User: The target is a helix-turn-helix protein from Eubacteriales: MPVFRVPKRNNYTVMSNVHLRDPNLSLKAKGLLSYMLSNPDDWDYSIRGLASQNRDGLDSVRTGLKELEAHHYLKREKVRDAQGHIIDYDYQIFEQPFS

The starting nanobody, numbered sequentially, is: EVQLVESGGGVVQPGRSLRLSCAASGFEIRYYMMHWVRQAPGKGLEWIGNIDFMDTINYNPSLKSLVTISRDDSTNTLYLQMNSLRAEDTAIYYCAKNRGMRLPPGGGDYFGYWGKGTLVTVSS

Modelled complex:
Amino acid sequence: MPVFRVPKRNNYTVMSNVHLRDPNLSLKAKGLLSYMLSNPDDWDYSIRGLASQNRDGLDSVRTGLKELEAHHYLKREKVRDAQGHIIDYDYQIFEQPFS
Amino acid sequence: EVQLVESGGGVVQPGRSLRLSCAASGFEIRYYMMHWVRQAPGKGLEWIGNIDFMDTINYNPSLKSLVTISRDDSTNTLYLQMNSLRAEDTAIYYCAKNRGMRLPPGGGDYFGYWGKGTLVTVSS
């Protein structure tokens, strides 16, 4: 029986298996979170950027982000102006469900 | 290129309702945070509310009972429903798009694109 080896050089990610083994996440959500975790911590996430980097449409990415939020892998932090009005959100992703 | 065109303004009697429209071109509004803002004569800008790409709507607490924000993705149009209009609601109403996916708080002009506005006059 032949033995096949794939040498590891660079351009790989070590990540938690928590989301990958979560039976409540769709494969789309698992894939999306894995892709986001593979990017640098200071990488700027945008729905257009996520869609353009992948074969997914904007609606597919939007739906995946909603699923991740619903299962506590994504958190939206409110950004407020000087009057306290919510003018934007900052997004945080997690390797395991928060709360 | 990004363009926002507000419409539906005009002269309306106190107590009546009015729905404003904001037709967007050059981008799809469902993927951005969109805002309604107004400016009464001789006053500063007053933020009314927004809707984000995850369908969360936020309102100015002082206006929350009087306004409803909605969006029609098939026509790429943002709406502002205003009820029980008063003379103090006389203003130019603008829709706005954030520059990007997020803006820092207190970072100056957080709206990147504005419409020309539509005038609403509440008068008997």

All structures and effects on binding here are a prediction model's best guesses, not measurements.

What does N to W at binder position 50, in CDR2, do?

Expert: The starting design, our first template, has no reliable placement on the target, so the partners of N50 are unknown. The mutant is a poorer predicted binder. It cannot be placed either, and contacts offer no explanation.

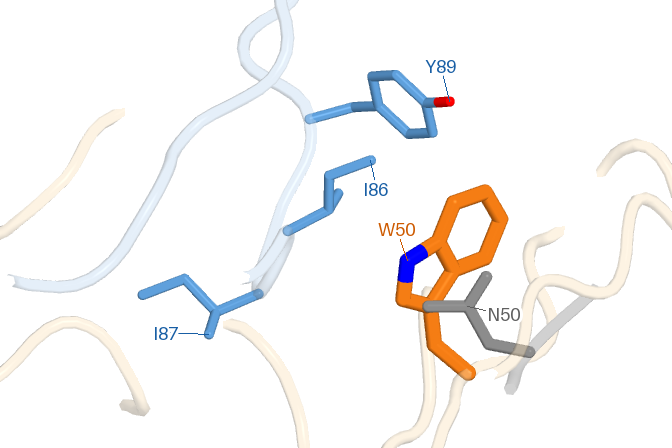
N to W at position 50 is shown with target I86, I87 and Y89, with the old side chain gray, the new one orange and target residues blue. In every panel, a dashed line is a polar contact in that particular model; the discussion ignores those that don't recur across predictions.

User: And N to G at position 50?

Expert: From the same uncertain start, predicted binding is weaker. Removing the side chain settles the docking no more than enlarging it does, so N50 stays.

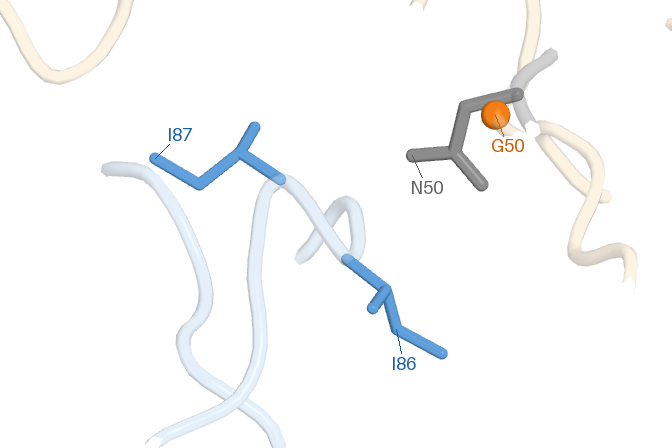
N to G at position 50 is shown with target I86 and I87.

User: What about M to N at position 33, in CDR1, with F to Y at position 53, in CDR2?

Expert: Neither original residue has dependable contacts. The pair underperforms in silico, with its position still unresolved. Both mutations add polarity, but their effects cannot be separated.

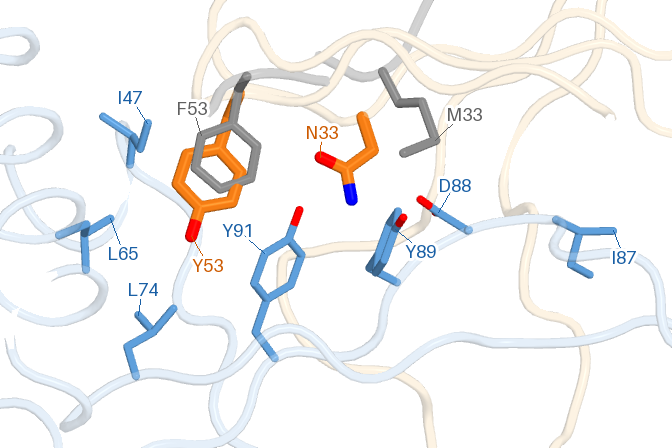
M to N at position 33 and F to Y at position 53 appear with target I47, L65, L74, I87, D88, Y89 and Y91.

User: How does M to T at position 33 fare alone?

Expert: M33 has no assignable partners, and the modelled interaction gets weaker with threonine. No clear binding arrangement emerges to say why.

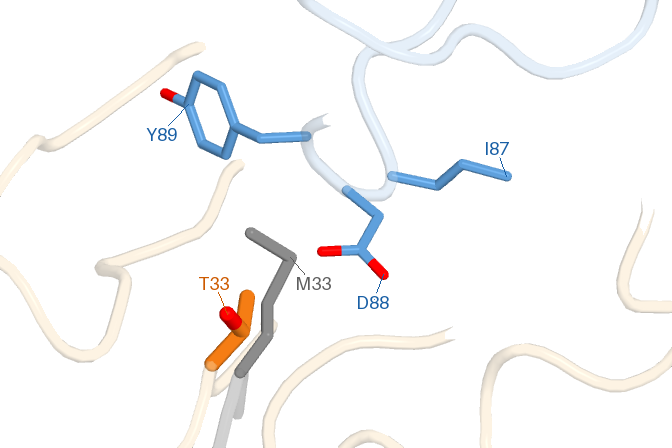
M to T at position 33 appears with target I87, D88 and Y89.

User: And M to Y at position 33?

Expert: Against the same unplaced template, this is a poorer predicted binder, also without a trustworthy orientation. Methionine's flexibility may suit the site better than a branched or aromatic side chain.

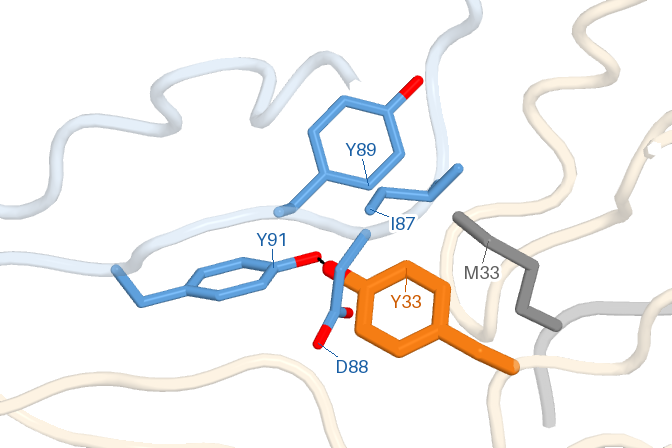
M to Y at position 33 appears with target I87, D88, Y89 and Y91.

User: What happens with T to W at position 56, in CDR2?

Expert: What T56 touches is uncertain. Predicted binding is weaker, and the docking remains too doubtful to interpret.

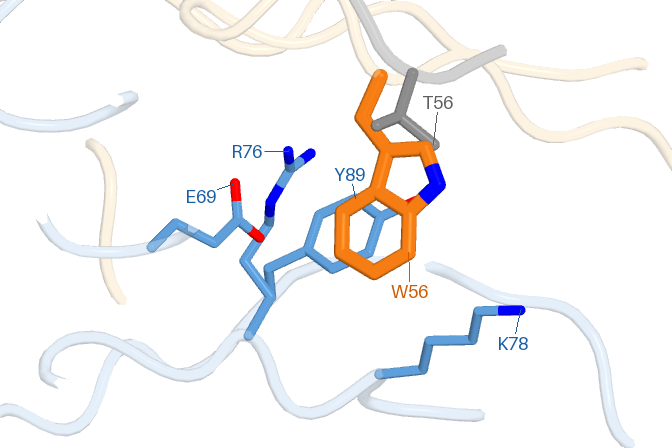
T to W at position 56 is drawn with target E69, R76, K78 and Y89.

User: And N to F at position 58, in the same loop?

Expert: N58 likewise has no established partner. The mutant underperforms in silico, with no dependable contacts to explain it, and the starting design remains the template.

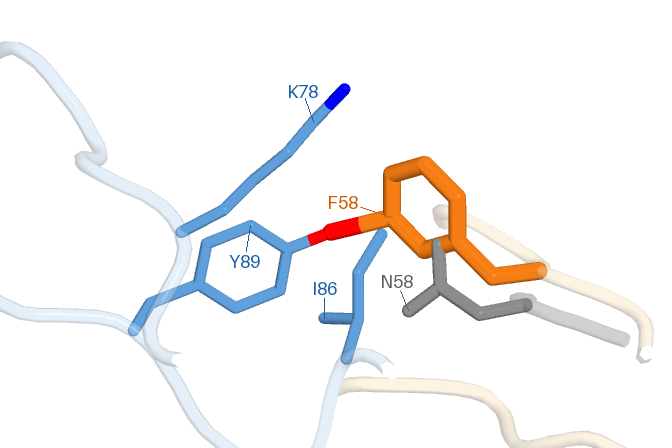
N to F at position 58 is drawn with target K78, I86 and Y89.

User: What about Y to V at position 31, in CDR1, with P to G at position 104, in CDR3?

Expert: Neither Y31 nor P104 can be located against the target. The modelled interface improves greatly, and this mutant becomes the template. The binder now docks in a defined way, with V31 against target L58 and G104 making no persistent contact. A smaller hydrophobic residue may fit better against that helix, and glycine may free CDR3 to rearrange, but neither mutation can be credited alone.

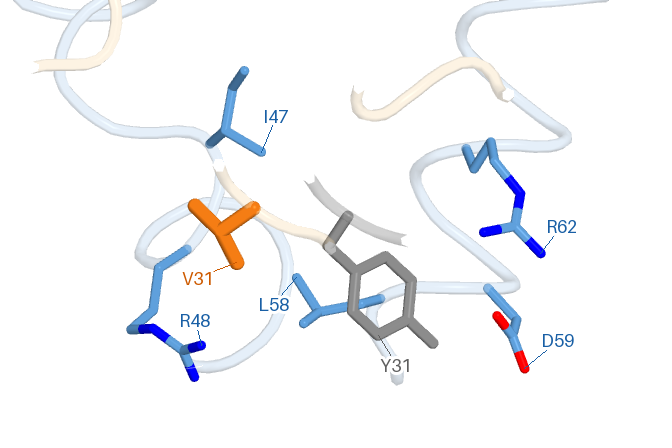
Y to V at position 31 is drawn with target I47, R48, L58, D59 and R62.

User: How about N to D at position 50 with G to R at position 100, in CDR3?

Expert: In the new template, N50 hydrogen-bonds to the backbone of target I86, while G100 has no lasting contact. Predicted binding is far weaker, and the defined docking is lost. Aspartate cannot donate a hydrogen bond as asparagine can, and arginine might crowd the loop, so either could be responsible.

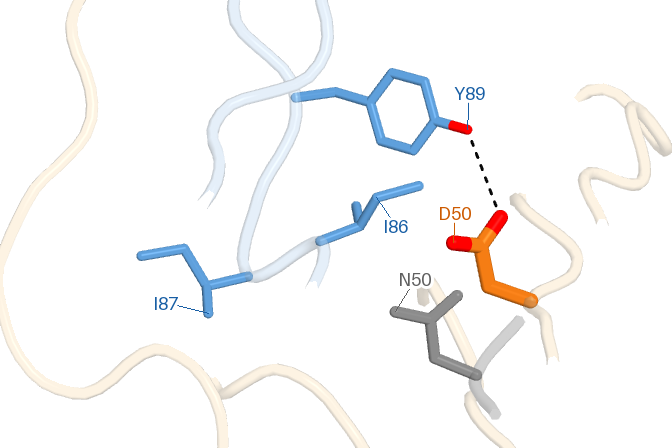
N to D at position 50 is shown with target I86, I87 and Y89.

User: What does N to Y at position 58 do?

Expert: N58 rests against target I86 and hydrogen-bonds to target Y89. The modelled interface deteriorates sharply. The binder no longer finds a reliable position, perhaps because the ring is too large for a space that suits a small amide.

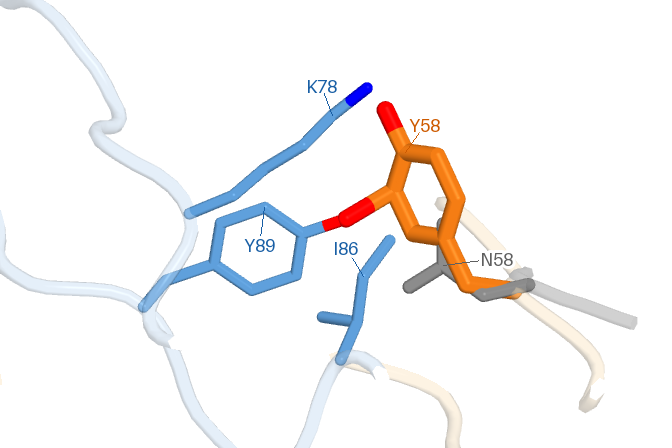
N to Y at position 58 is shown with target K78, I86 and Y89.

User: And M to V at position 101, in CDR3?

Expert: M101 lies against target I47. Predicted binding is essentially unchanged. Valine reaches the same residue, suggesting that a shorter hydrophobic side chain suffices. The template keeps M101.

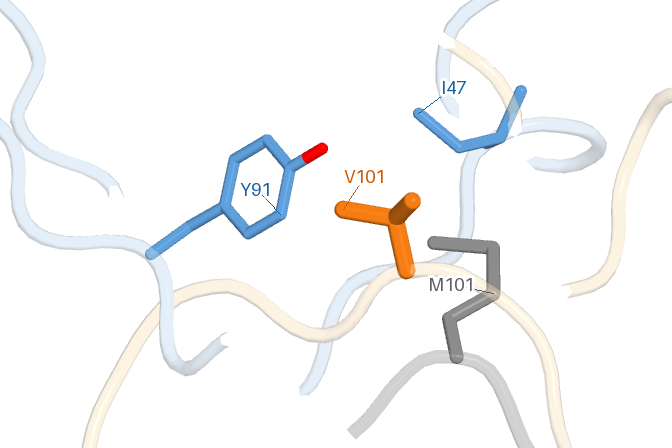
M to V at position 101 is shown with target I47 and Y91, with the old binder laid onto the new pose.

User: What about N to Q at position 50 with N to L at position 58?

Expert: These asparagines hydrogen-bond to the target's I86 backbone and Y89, respectively, and N58 also touches I86. The mutant is a much poorer predicted binder and has no settled orientation. Glutamine may overshoot its partner, and leucine's side chain cannot hydrogen-bond, though each mutation's share is unknown.

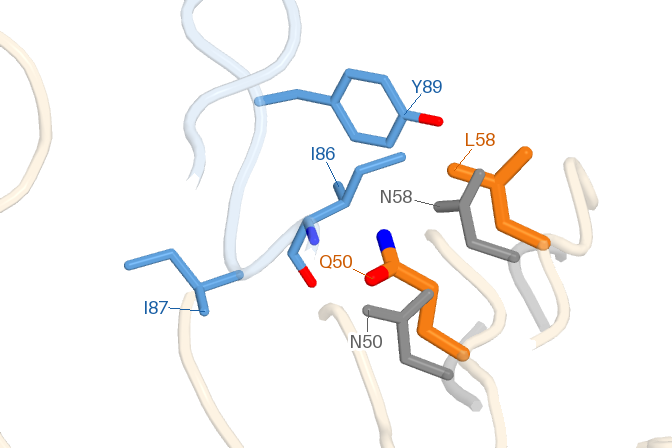
N to Q at position 50 and N to L at position 58 appear with target I86, I87 and Y89.

User: And N to Q at position 58 by itself?

Expert: N58 meets target I86 and Y89. The modelled interaction gets weaker, although glutamine keeps both the I86 contact and the hydrogen bond to Y89. The contacts do not explain the loss, but the longer amide may fit less comfortably.

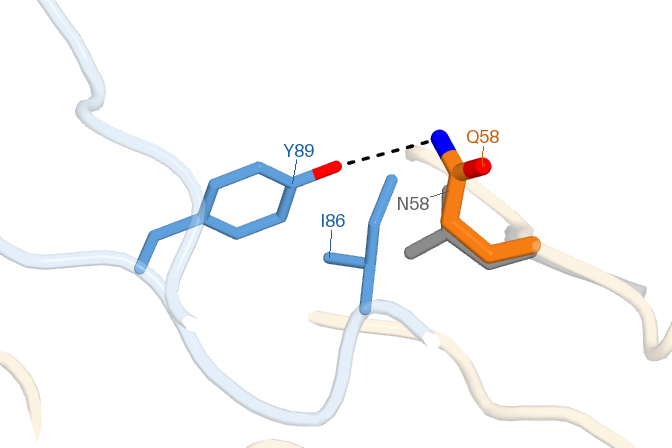
N to Q at position 58 appears with target I86 and Y89.

User: How does E to G at position 28, in CDR1, fare?

Expert: E28 forms a salt bridge with target R48. The mutant underperforms in silico. Glycine only grazes R48, and other contacts shift: binder R30 leaves target L58, binder F53 trades target V61 and R62 for Y91, and binder L103 gains target I93. The salt bridge probably helps hold the binder against the helices.

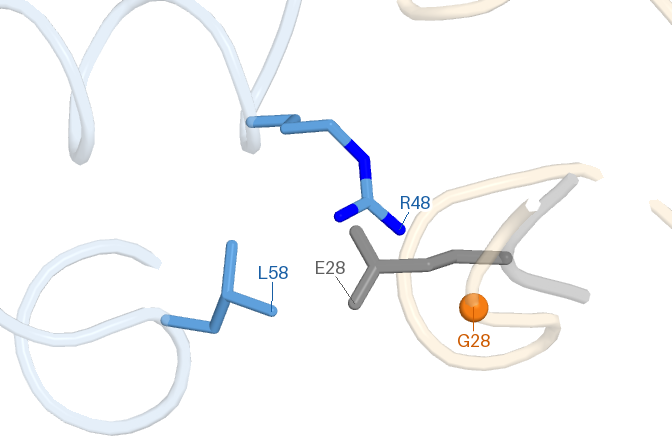
E to G at position 28 appears with target R48 and L58.

User: What about D to S at position 55, in CDR2?

Expert: D55 touches target R62 and forms a salt bridge with it. The mutant performs about equally in silico. Serine has no consistent target partner, so this bridge seems dispensable. The template retains D55.

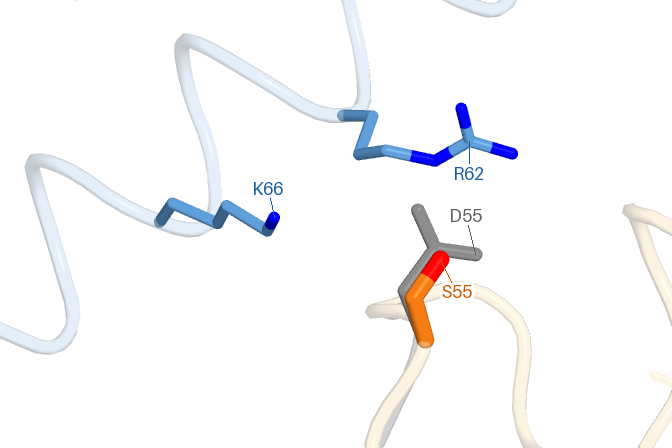
D to S at position 55 is drawn with target R62 and K66.

User: And R to E at position 30, in CDR1?

Expert: R30 leans on target L58 and pairs with target D59, but lies near the positive target R62. Predicted binding is stronger, and the mutant becomes the template. E30 keeps the L58 contact and forms a salt bridge with R62, which loses its bridge to binder D73. E30 now has a like charge nearby in D59, so complementing R62 appears to matter more.

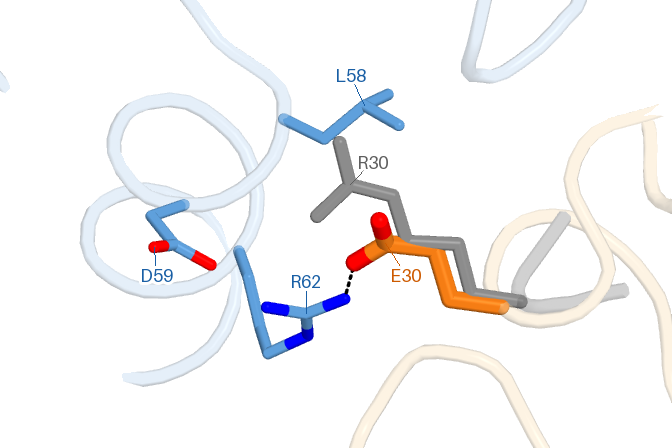
R to E at position 30 is drawn with target L58, D59 and R62.

User: What does M to W at position 54, in CDR2, do?

Expert: M54 sits against target L65, K66 and R76. The modelled interface improves, and the mutation is carried forward. W54 keeps those partners, adds target L74 and Y91, and hydrogen-bonds to target E69 and, through its backbone, to K66. The indole probably fills the space between helix and strands more fully. Elsewhere, binder N60 gains target H85, while binder M33, D52 and D55 lose interactions with target I87, Y89 and K66, respectively.

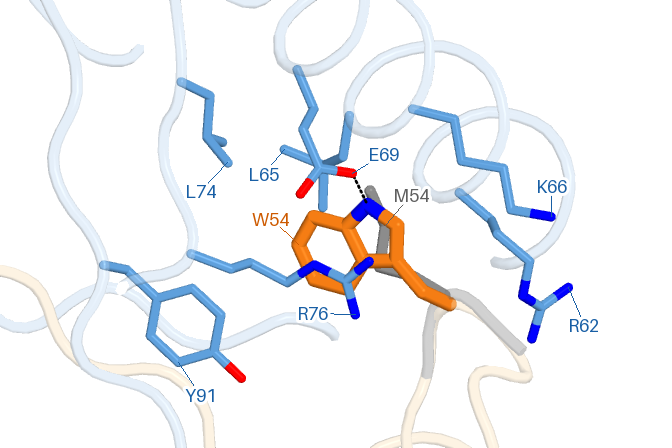
M to W at position 54 is drawn with target R62, L65, K66, E69, L74, R76 and Y91.

User: Which design is best overall?

Expert: The one combining E30, V31, W54 and G104, a far better predicted binder than the start: EVQLVESGGGVVQPGRSLRLSCAASGFEIEVYMMHWVRQAPGKGLEWIGNIDFWDTINYNPSLKSLVTISRDDSTNTLYLQMNSLRAEDTAIYYCAKNRGMRLGPGGGDYFGYWGKGTLVTVSS

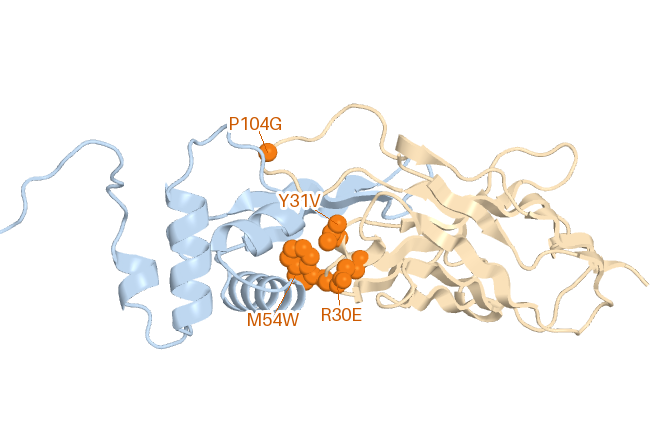
The whole complex shows the target in pale blue, the binder in pale orange and the side chains that differ from the start as orange spheres.

User: What does this target want from a binder?

Expert: The predictions favor hydrophobic side chains against the target's helices: compact V31 on I47 and L58, aromatic F53 across I47, L58, V61, R62 and L65, and broad W54 reaching from L65 to the strands. Acidic binder residues at 28 and 30 complement target R48 and R62.

Along the target's strands and adjoining loop, the predictions favor short amides at binder positions 50 and 58, bonding to I86 and Y89. Binder M33 covers target D88 and Y89, while binder D52 and T56 engage target R76. In CDR3, L103 and Y110 lie against the strands, and G104 in the best design forms a backbone hydrogen bond with target Y91, though none of these three is tested alone. Position 101 tolerates valine, and 55 tolerates serine.

The predictions argue against replacing either asparagine, especially with a bulky ring, or removing the acid at 28. Swapping M33 is also disfavored, though that evidence comes only from designs with uncertain docking.